# A nanobody against a Streptomyces BON domain-containing protein

The surface covered by the nanobody comprised one face of a helix and the edge of a neighbouring strand in the target, a BON domain-containing protein from Streptomyces. Binding was never measured: every structure and effect described here was computed.

Target sequence: MTDASASPPTGAANLDYRVAHLAEHLASGPLGELGVRVELRGDAVLLTGTVPSAQCRDEILARAREELAGHPVHSDMLVAGTSSPDHGEDLT

Starting nanobody: EVQLVESGGGLVQAGGSLRLSCAASGFSVSNAITTWYRQAPGKEREWVAAINRGGITGYADSVKGRFTISRDNSKNTVYLQMNSLKPEDTAVYYCNVVIMEGNIVAGVYWGQGTQVTVSS

Folding the sequences together gives this model.
């Protein structure tokens, strides 16, 4: 199985294409019900919103960094249902 | 209300040509990144071609040189011209838009798909 052509070609796509592909993937995949917002900040991308677990957050961030390789990706995603809202989880 | 309507699919002999249209309403195609995907039965969806807000285009290696994506802002429509068609191009073709509001992704929408069948 050599189906590696699901993403834009490397080197030819600008940030818009990578962001669009990431946004589509997040909307379509098993994570598509999540309230994750994608924002371009110059050459970087900011992810915000609330996710159900730290594992979910880490998966989204890892996928975004893969898709946007060569561009900074910042996370301000929050994990819902953690204990004490006045104690943040360890943030990245 | 955002709507996307694909058209232009059909049955064509290998070596032939088709032009797909993605007619949009509820937003301006100049504020979106429009991507054509395709999906053959039993296979994962494949990224084919895209046009960004500035009109810059990109293509998958499998279609480069044969397919051309273009946009007509006055008709709010994105086209995919497909030349030198091969049986492996057989798939349902979908247009997808990622609508931008400034620097923020505002929405992701799909058309219903149009069948392209290329016979040998």
């Amino acid at each position: 199985m050599t189906d590696a052509s699901a993403s834009p070609p490397t080197g030819a796509a600008n940030l818009d294409y990578r962001v669009a592909h990431l946004a589509e993937h997040l909307a379509s995949g098993p994570l598509g019900e999540l309230g994750v917002r994608v924002e371009l900040r110059g050459d970087a991308v900011l992810l915000t919103g609330t996710v159900p677990s730290a594992q979910c957050r880490d998966e989204i961030l890892a996928r975004a960094r893969e898709e946007l390789a060569g561009h900074p990706v910042h996370s301000d995603m929050l994990v819902a249902g953690t204990s004490s809202p006045d104690h943040g989880e360890d943030l990245t | 209300e955002v709507q996307l309507v694909e058209s232009g699919g059909g049955l064509v002999q290998a070596g032939g040509s088709l032009r797909l249209s993605c007619a949009a309403s509820g937003f301006s195609v100049s504020n979106a990144i429009t991507t054509w995907y395709r999906q053959a039965p039993g296979k994962e969806r494949e990224w084919v071609a895209a046009i960004n807000r500035g009109g810059i285009t990109g293509y998958a290696d499998s279609v480069k040189g044969r397919f051309t994506i273009s946009r007509d802002n006055s008709k709010n429509t994105v086209y995919l011209q497909m030349n030198s068609l091969k049986p492996e191009d057989t798939a349902v073709y979908y247009c997808n838009v990622v609508i931008m509001e400034g620097n923020i992704v505002a929405g992701v929408y799909w058309g219903q798909g149009t069948q392209v069948t290329v016979s040998s």

Residues were numbered sequentially along each chain, not by an antibody convention. CDR1 and CDR2 initially met the helix around target D16, Y17 and A20, while CDR3 spanned the helix and the strand from target R37 to L40. Each candidate was built on and compared with the template, the best design up to that point. All edits were in the nanobody.

## The helix face and the strand edge

The first candidate was N52D+N96D+N103H. N52 had rested against target Y17, framework residue N96 had grazed target E24, and N103 had touched target L40 and paired with its backbone. The set was predicted to weaken binding greatly. The complex could not be placed reliably, perhaps because the new aspartates lay near the acidic target D16 and E24.

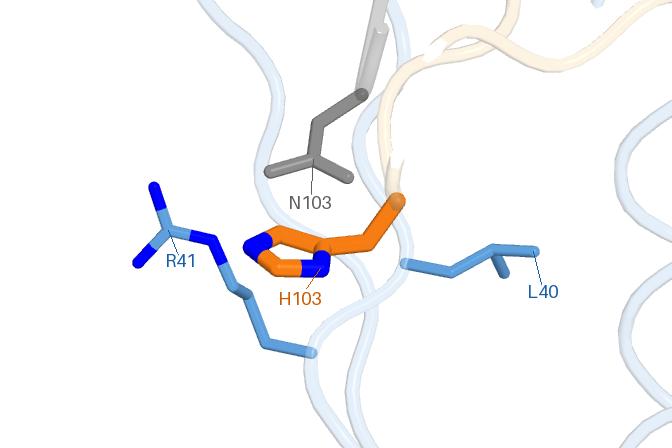
N103H near target L40 and R41, with the old side chain gray, the new one orange and target residues blue. These views use one predicted model apiece and draw its polar contacts as dashes; some don't hold up in repeat predictions, and the text doesn't count them.

I56A+N96Y altered a CDR2 residue that made a backbone hydrogen bond with target Y17, along with the position skirting target E24. This pair was predicted to be harmful. No dependable arrangement emerged; tyrosine may have been too bulky beside the helix.

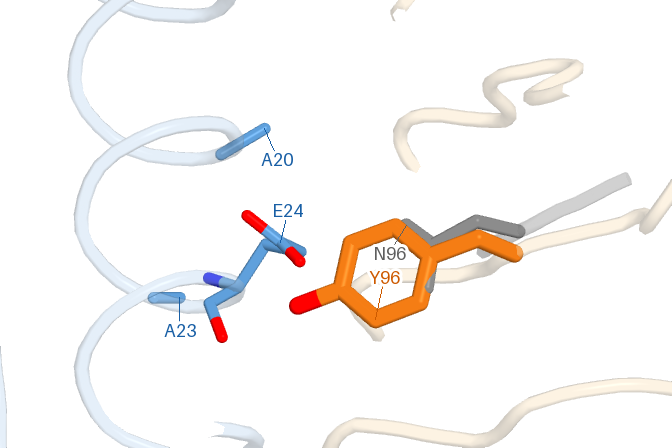
N96Y beside target A20, A23 and E24.

In A50W+G58V, both CDR2 sites bordered target Y17, A50 closely and G58 only marginally. Together the edits were predicted to destabilize the complex severely. The binding mode became uncertain, plausibly because the larger side chains took space needed by the tyrosine ring.

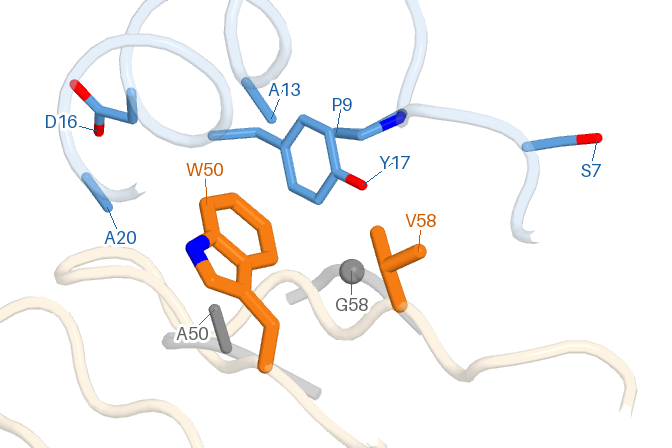
A50W and G58V around target A13, D16, Y17 and A20.

I51W+N52W+N103V replaced I51, at the fringe of target Y17, N52, which lay against that ring, and N103, the partner of target L40. The candidate was predicted to weaken binding sharply. It had no credible placement, and adjacent tryptophans could have overcrowded CDR2.

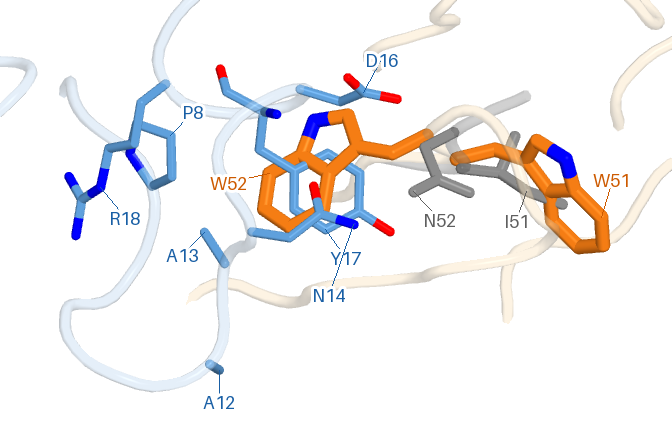
I51W and N52W overlaid on the template's pose, near target N14, D16 and Y17.

## CDR3 and its flanking framework

I104P+V108S changed I104, which lay across target R37 and E39, and V108, which covered target A23, E24 and A27. The combination was predicted to be very harmful, and its interface was unresolved. Proline may have distorted the segment pairing with the strand, while serine offered the helix less nonpolar surface.

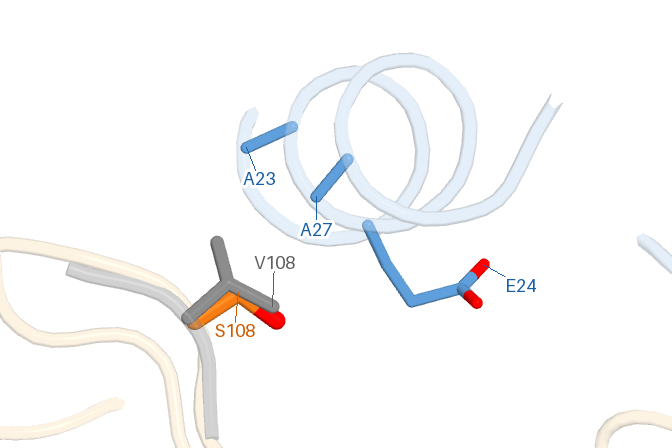
V108S overlaid on the template's pose, facing target A23, E24 and A27.

G58N+V98T+I104D involved the glycine near target Y17, the valine over target A20 and A23, and the isoleucine over target R37 and E39. These edits were predicted to destabilize the complex strongly. No trustworthy contacts could be assigned. Threonine may have suited the alanine patch poorly, and aspartate may have repelled target E39.

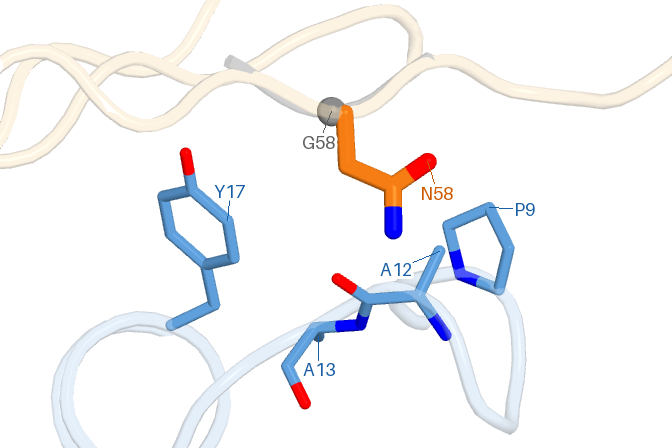
G58N overlaid on the template's pose, near target P9, A13 and Y17.

The next candidate was S28T+N96T+I104V. Nanobody S28 had no consistent partner, N96 just reached target E24, and I104 lay on target R37 and E39. It was predicted to strengthen binding and became the template. T96 and V98 now rested on target E24, V104 kept the strand contacts, and T28 stayed clear of the target. N52 gained a hydrogen bond to target D16, while R45 lost its salt bridge to target E24. A closer fit along the helix was a plausible cause, although no edit was isolated.

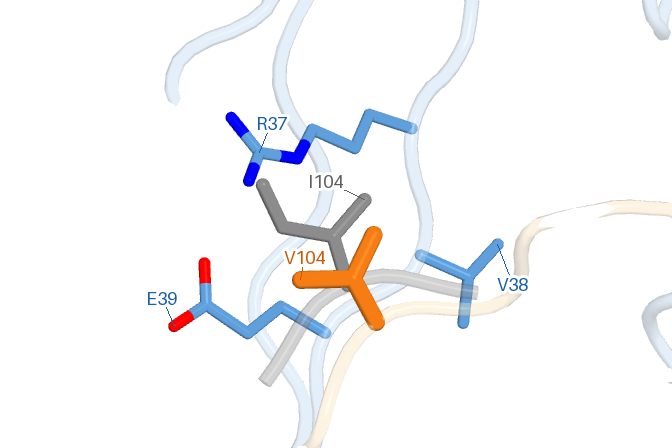
I104V against target R37, V38 and E39.

## The D16–Y17 patch and the L40 end of the strand

I33V+N52S+T57S shortened I33, which touched target D16, Y17 and A20, N52, which hydrogen-bonded to target D16, and T57, then only near target Y17. The set was predicted to be harmless but brought no gain, so the template stood. V33 kept the same partners and S57 remained peripheral. S52 touched target D16 without the hydrogen bond, a loss possibly offset by a new backbone bond between R53 and that aspartate.

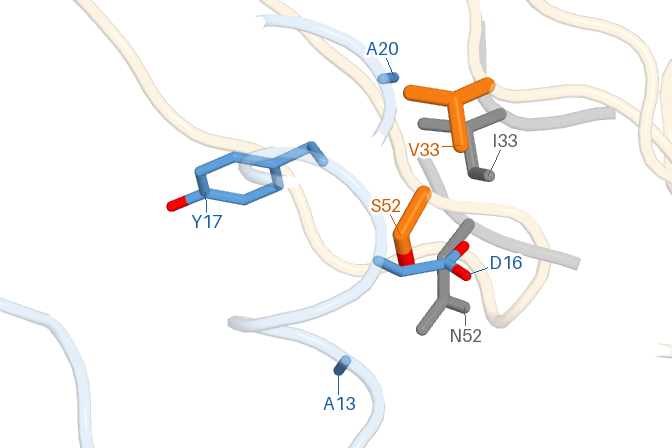
I33V and N52S near target A13, D16, Y17 and A20.

I56D+N103R+V105T spanned both ends of the site. I56 had touched target A13 and made a backbone bond with target Y17; N103 had paired with target L40; V105 had contacted target A23 and paired with target V38. The edits were predicted to stabilize the complex and were carried forward. D56 kept the Y17 bond but left A13, and R103 preserved the L40 pairing. T105 lost the A23 contact but stayed paired with V38, adding a side-chain hydrogen bond to the V38 backbone and a backbone bond with target R37. Threonine resembles valine in shape but carries a hydroxyl, which may have secured the strand edge, though its share of the gain was not separable.

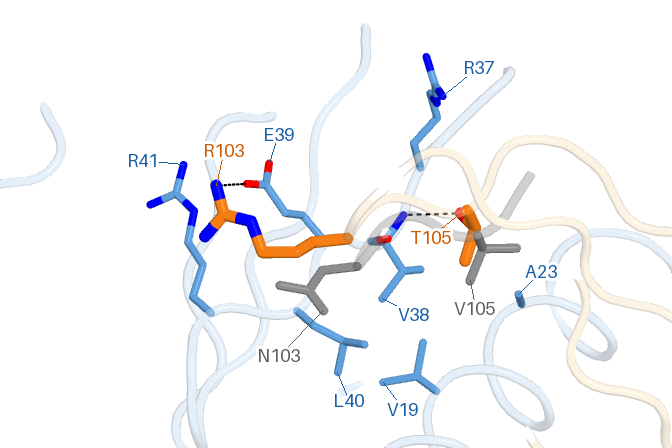
V105T and N103R along target R37 to R41, with V19 and A23 nearby.

A50M+R103E+V108G changed the residues resting on target Y17, on target L40, and on target A23, E24 and A27, respectively. The result was predicted to be highly harmful, with no well-defined complex. Methionine may have crowded the tyrosine, glutamate added negative charge near target E39, and glycine removed a side chain from the helix face.

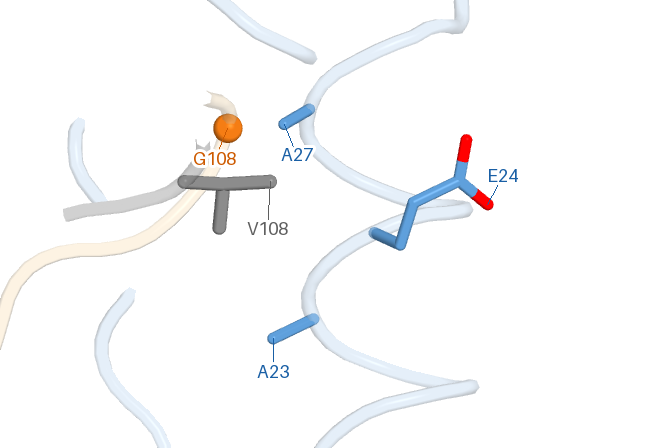
V108G overlaid on the template's pose, opposite target A23, E24 and A27.

In I33L+N52T+R103Y, the original I33 met target D16 and A20, N52 bonded to target D16 beside Y17, and R103 paired with target L40. The candidate was predicted to weaken binding markedly. Its orientation was too uncertain to explain why, although both helix-facing edits altered side-chain branching near target D16.

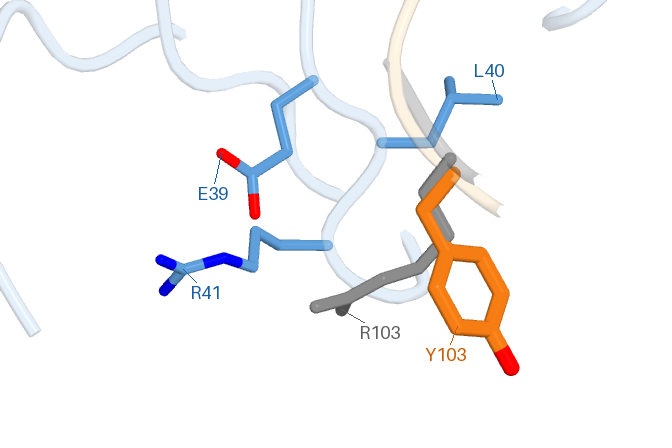
R103Y beside target E39, L40 and R41.

N52S+V108G removed the amide bonded to target D16 and the valine covering target A23, E24 and A27. The pair was predicted to destabilize the complex substantially, and no reliable interface remained. Because N52S had been tolerated in an earlier combination, loss of the valine was the likelier cause.

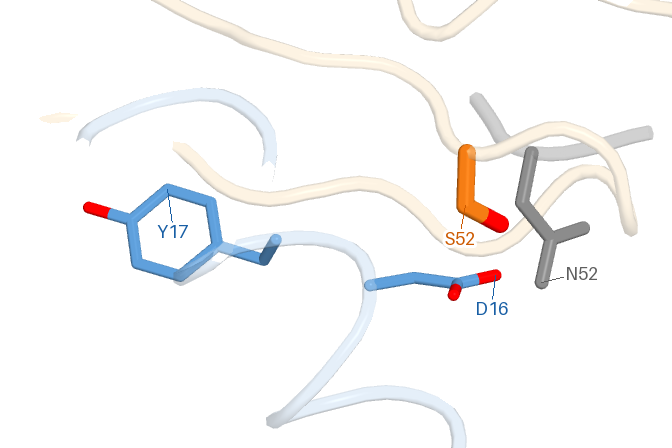
N52S next to target D16 and Y17.

R103N+V104I restored the starting residues at the positions facing target L40 and target R37 and E39. The reversion was predicted to be helpful and gave the new template. Both positions kept the same partners, so the contacts did not explain the gain. It did suggest that the earlier improvements had not depended on R103 or V104.

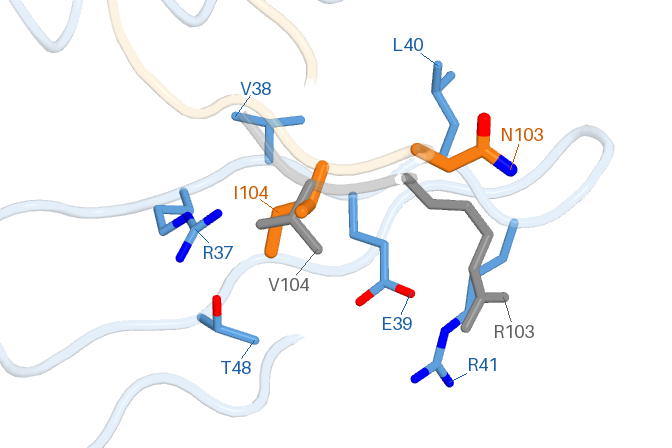
R103N and V104I along target R37 to R41, near T48.

## CDR2 and its neighbours

I33L+I51Y+N52S affected I33 over target D16, Y17 and A20, I51 at the margin of target Y17, and N52, bonded to target D16. It was predicted to weaken binding. None of the new residues held a steady contact with target Y17. S52 bonded to target N14 instead of D16, and R53 gained a salt bridge to target D16. These polar contacts apparently did not compensate for looser packing around the tyrosine.

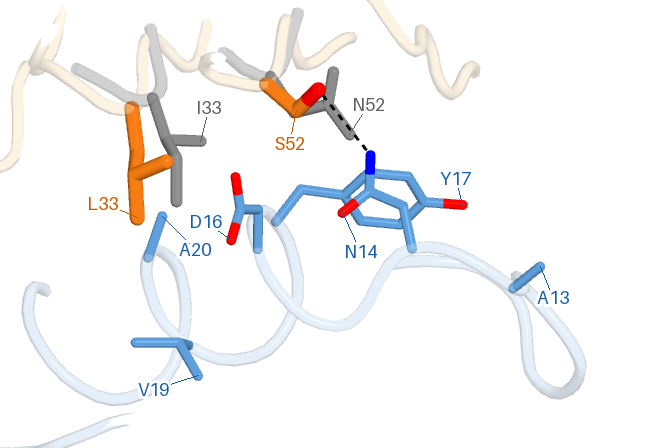
I33L and N52S among target N14, D16, Y17 and A20.

R53T+I104V replaced an arginine that only brushed target L40 and the isoleucine on target R37 and E39. The pair was predicted to leave binding essentially unchanged and was not adopted. T53 had no lasting contact, V104 kept both partners, and W47 came against target Y17. Either branched nonpolar residue thus seemed adequate at position 104.

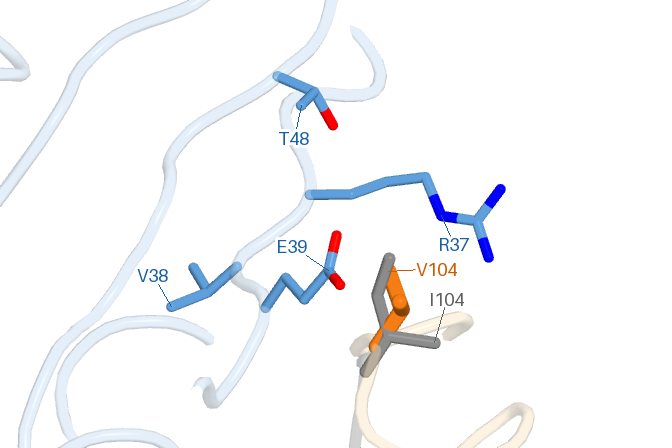
I104V near target R37, V38, E39 and T48.

I33K+T35A+N103F altered I33 on target D16, Y17 and A20, T35 at the edge of target E24, and N103 on target L40. These edits were predicted to be severely harmful. The nanobody found no convincing position; despite the nearby aspartate, lysine may have been a poor substitute for compact nonpolar packing.

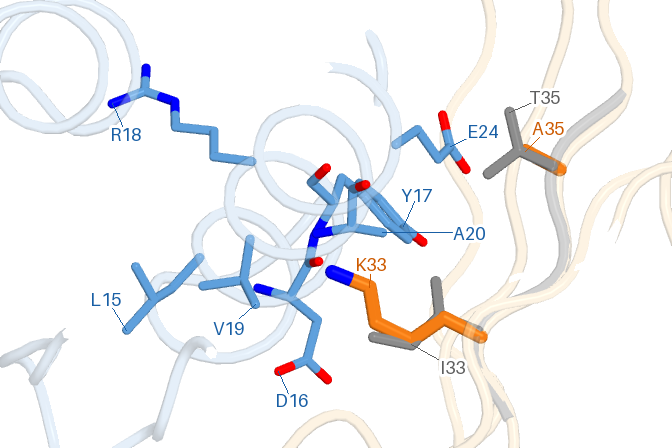
I33K and T35A overlaid on the template's pose, facing target D16, Y17, A20 and E24.

N52V+G58L+T96R changed the hydrogen-bond partner of target D16, the glycine bordering target Y17 and the threonine on target E24. The set was predicted to destabilize the complex. V52 touched target N14, D16 and Y17 without hydrogen bonding, L58 reached Y17, and R96 touched E24 without forming a salt bridge. R53 gained a salt bridge and a backbone bond with target D16, but Y37 lost its packing and hydrogen bond with target E24, and D56 its bond with target Y17. The larger side chains may have displaced these contacts.

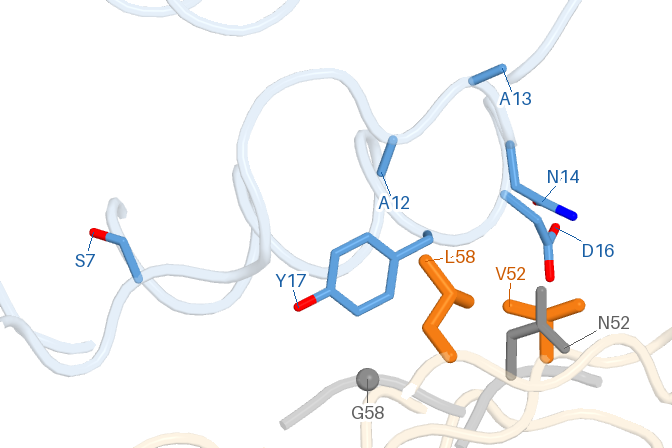
N52V and G58L around target A13, N14, D16 and Y17.

D56S+G58R+Y59T involved D56, with its backbone bond to target Y17, the marginal G58 beside the same ring, and Y59, which had no regular partner. The candidate was predicted to be harmful and was set aside. S56 hydrogen-bonded to target Y17, R58 lay against it, and T59 remained out of contact. The contacts gave no clear reason, although every candidate replacing G58 had fared worse.

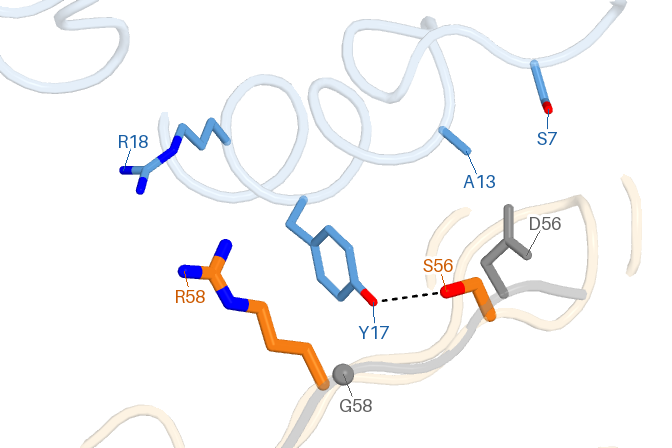
G58R and D56S near target S7, A13, Y17 and R18.

## The complete interface

The best design carried S28T+I56D+N96T+V105T. It was predicted to bind far more strongly than the starting nanobody, with moderate confidence in the modelled interface.

Final nanobody: EVQLVESGGGLVQAGGSLRLSCAASGFTVSNAITTWYRQAPGKEREWVAAINRGGDTGYADSVKGRFTISRDNSKNTVYLQMNSLKPEDTAVYYCTVVIMEGNITAGVYWGQGTQVTVSS

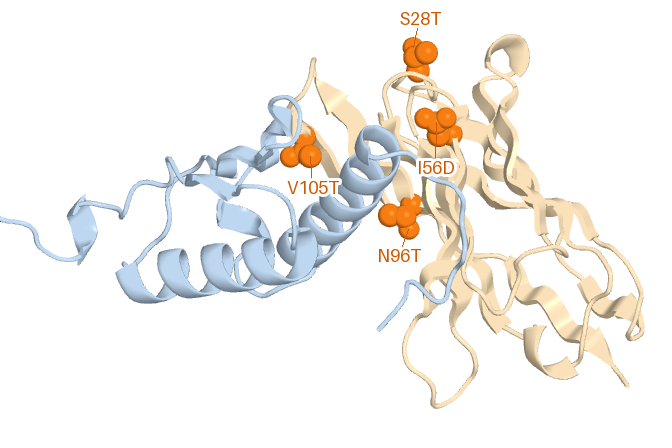
The final complex, with the target pale blue, the nanobody pale orange and side chains differing from the start as orange spheres.

Around target D16, Y17 and A20, the predictions favored isoleucine or valine at nanobody position 33, small residues at 50 and 58, and asparagine at 52 to hydrogen-bond with D16, although serine was tolerated once. Nanobody D56 and T57 supplied backbone bonds with target Y17. Along target A23, E24 and A27, they favored nonpolar valines at 98 and 108, a compact threonine at 96, and Y37 hydrogen-bonded to E24.

At the strand edge, the predictions favored backbone pairing of nanobody N103 with target L40 and of T105 with target V38, reinforced by the threonine hydroxyl. Isoleucine or valine at 104 covered target R37 and E39, and nanobody E101 formed a salt bridge with R37.

Since edits always came in groups, these preferences were inferences. The changes to avoid appeared to be added bulk at 50–52, 58 or 96, aromatic residues at 103, proline or aspartate at 104, and shrinking V108.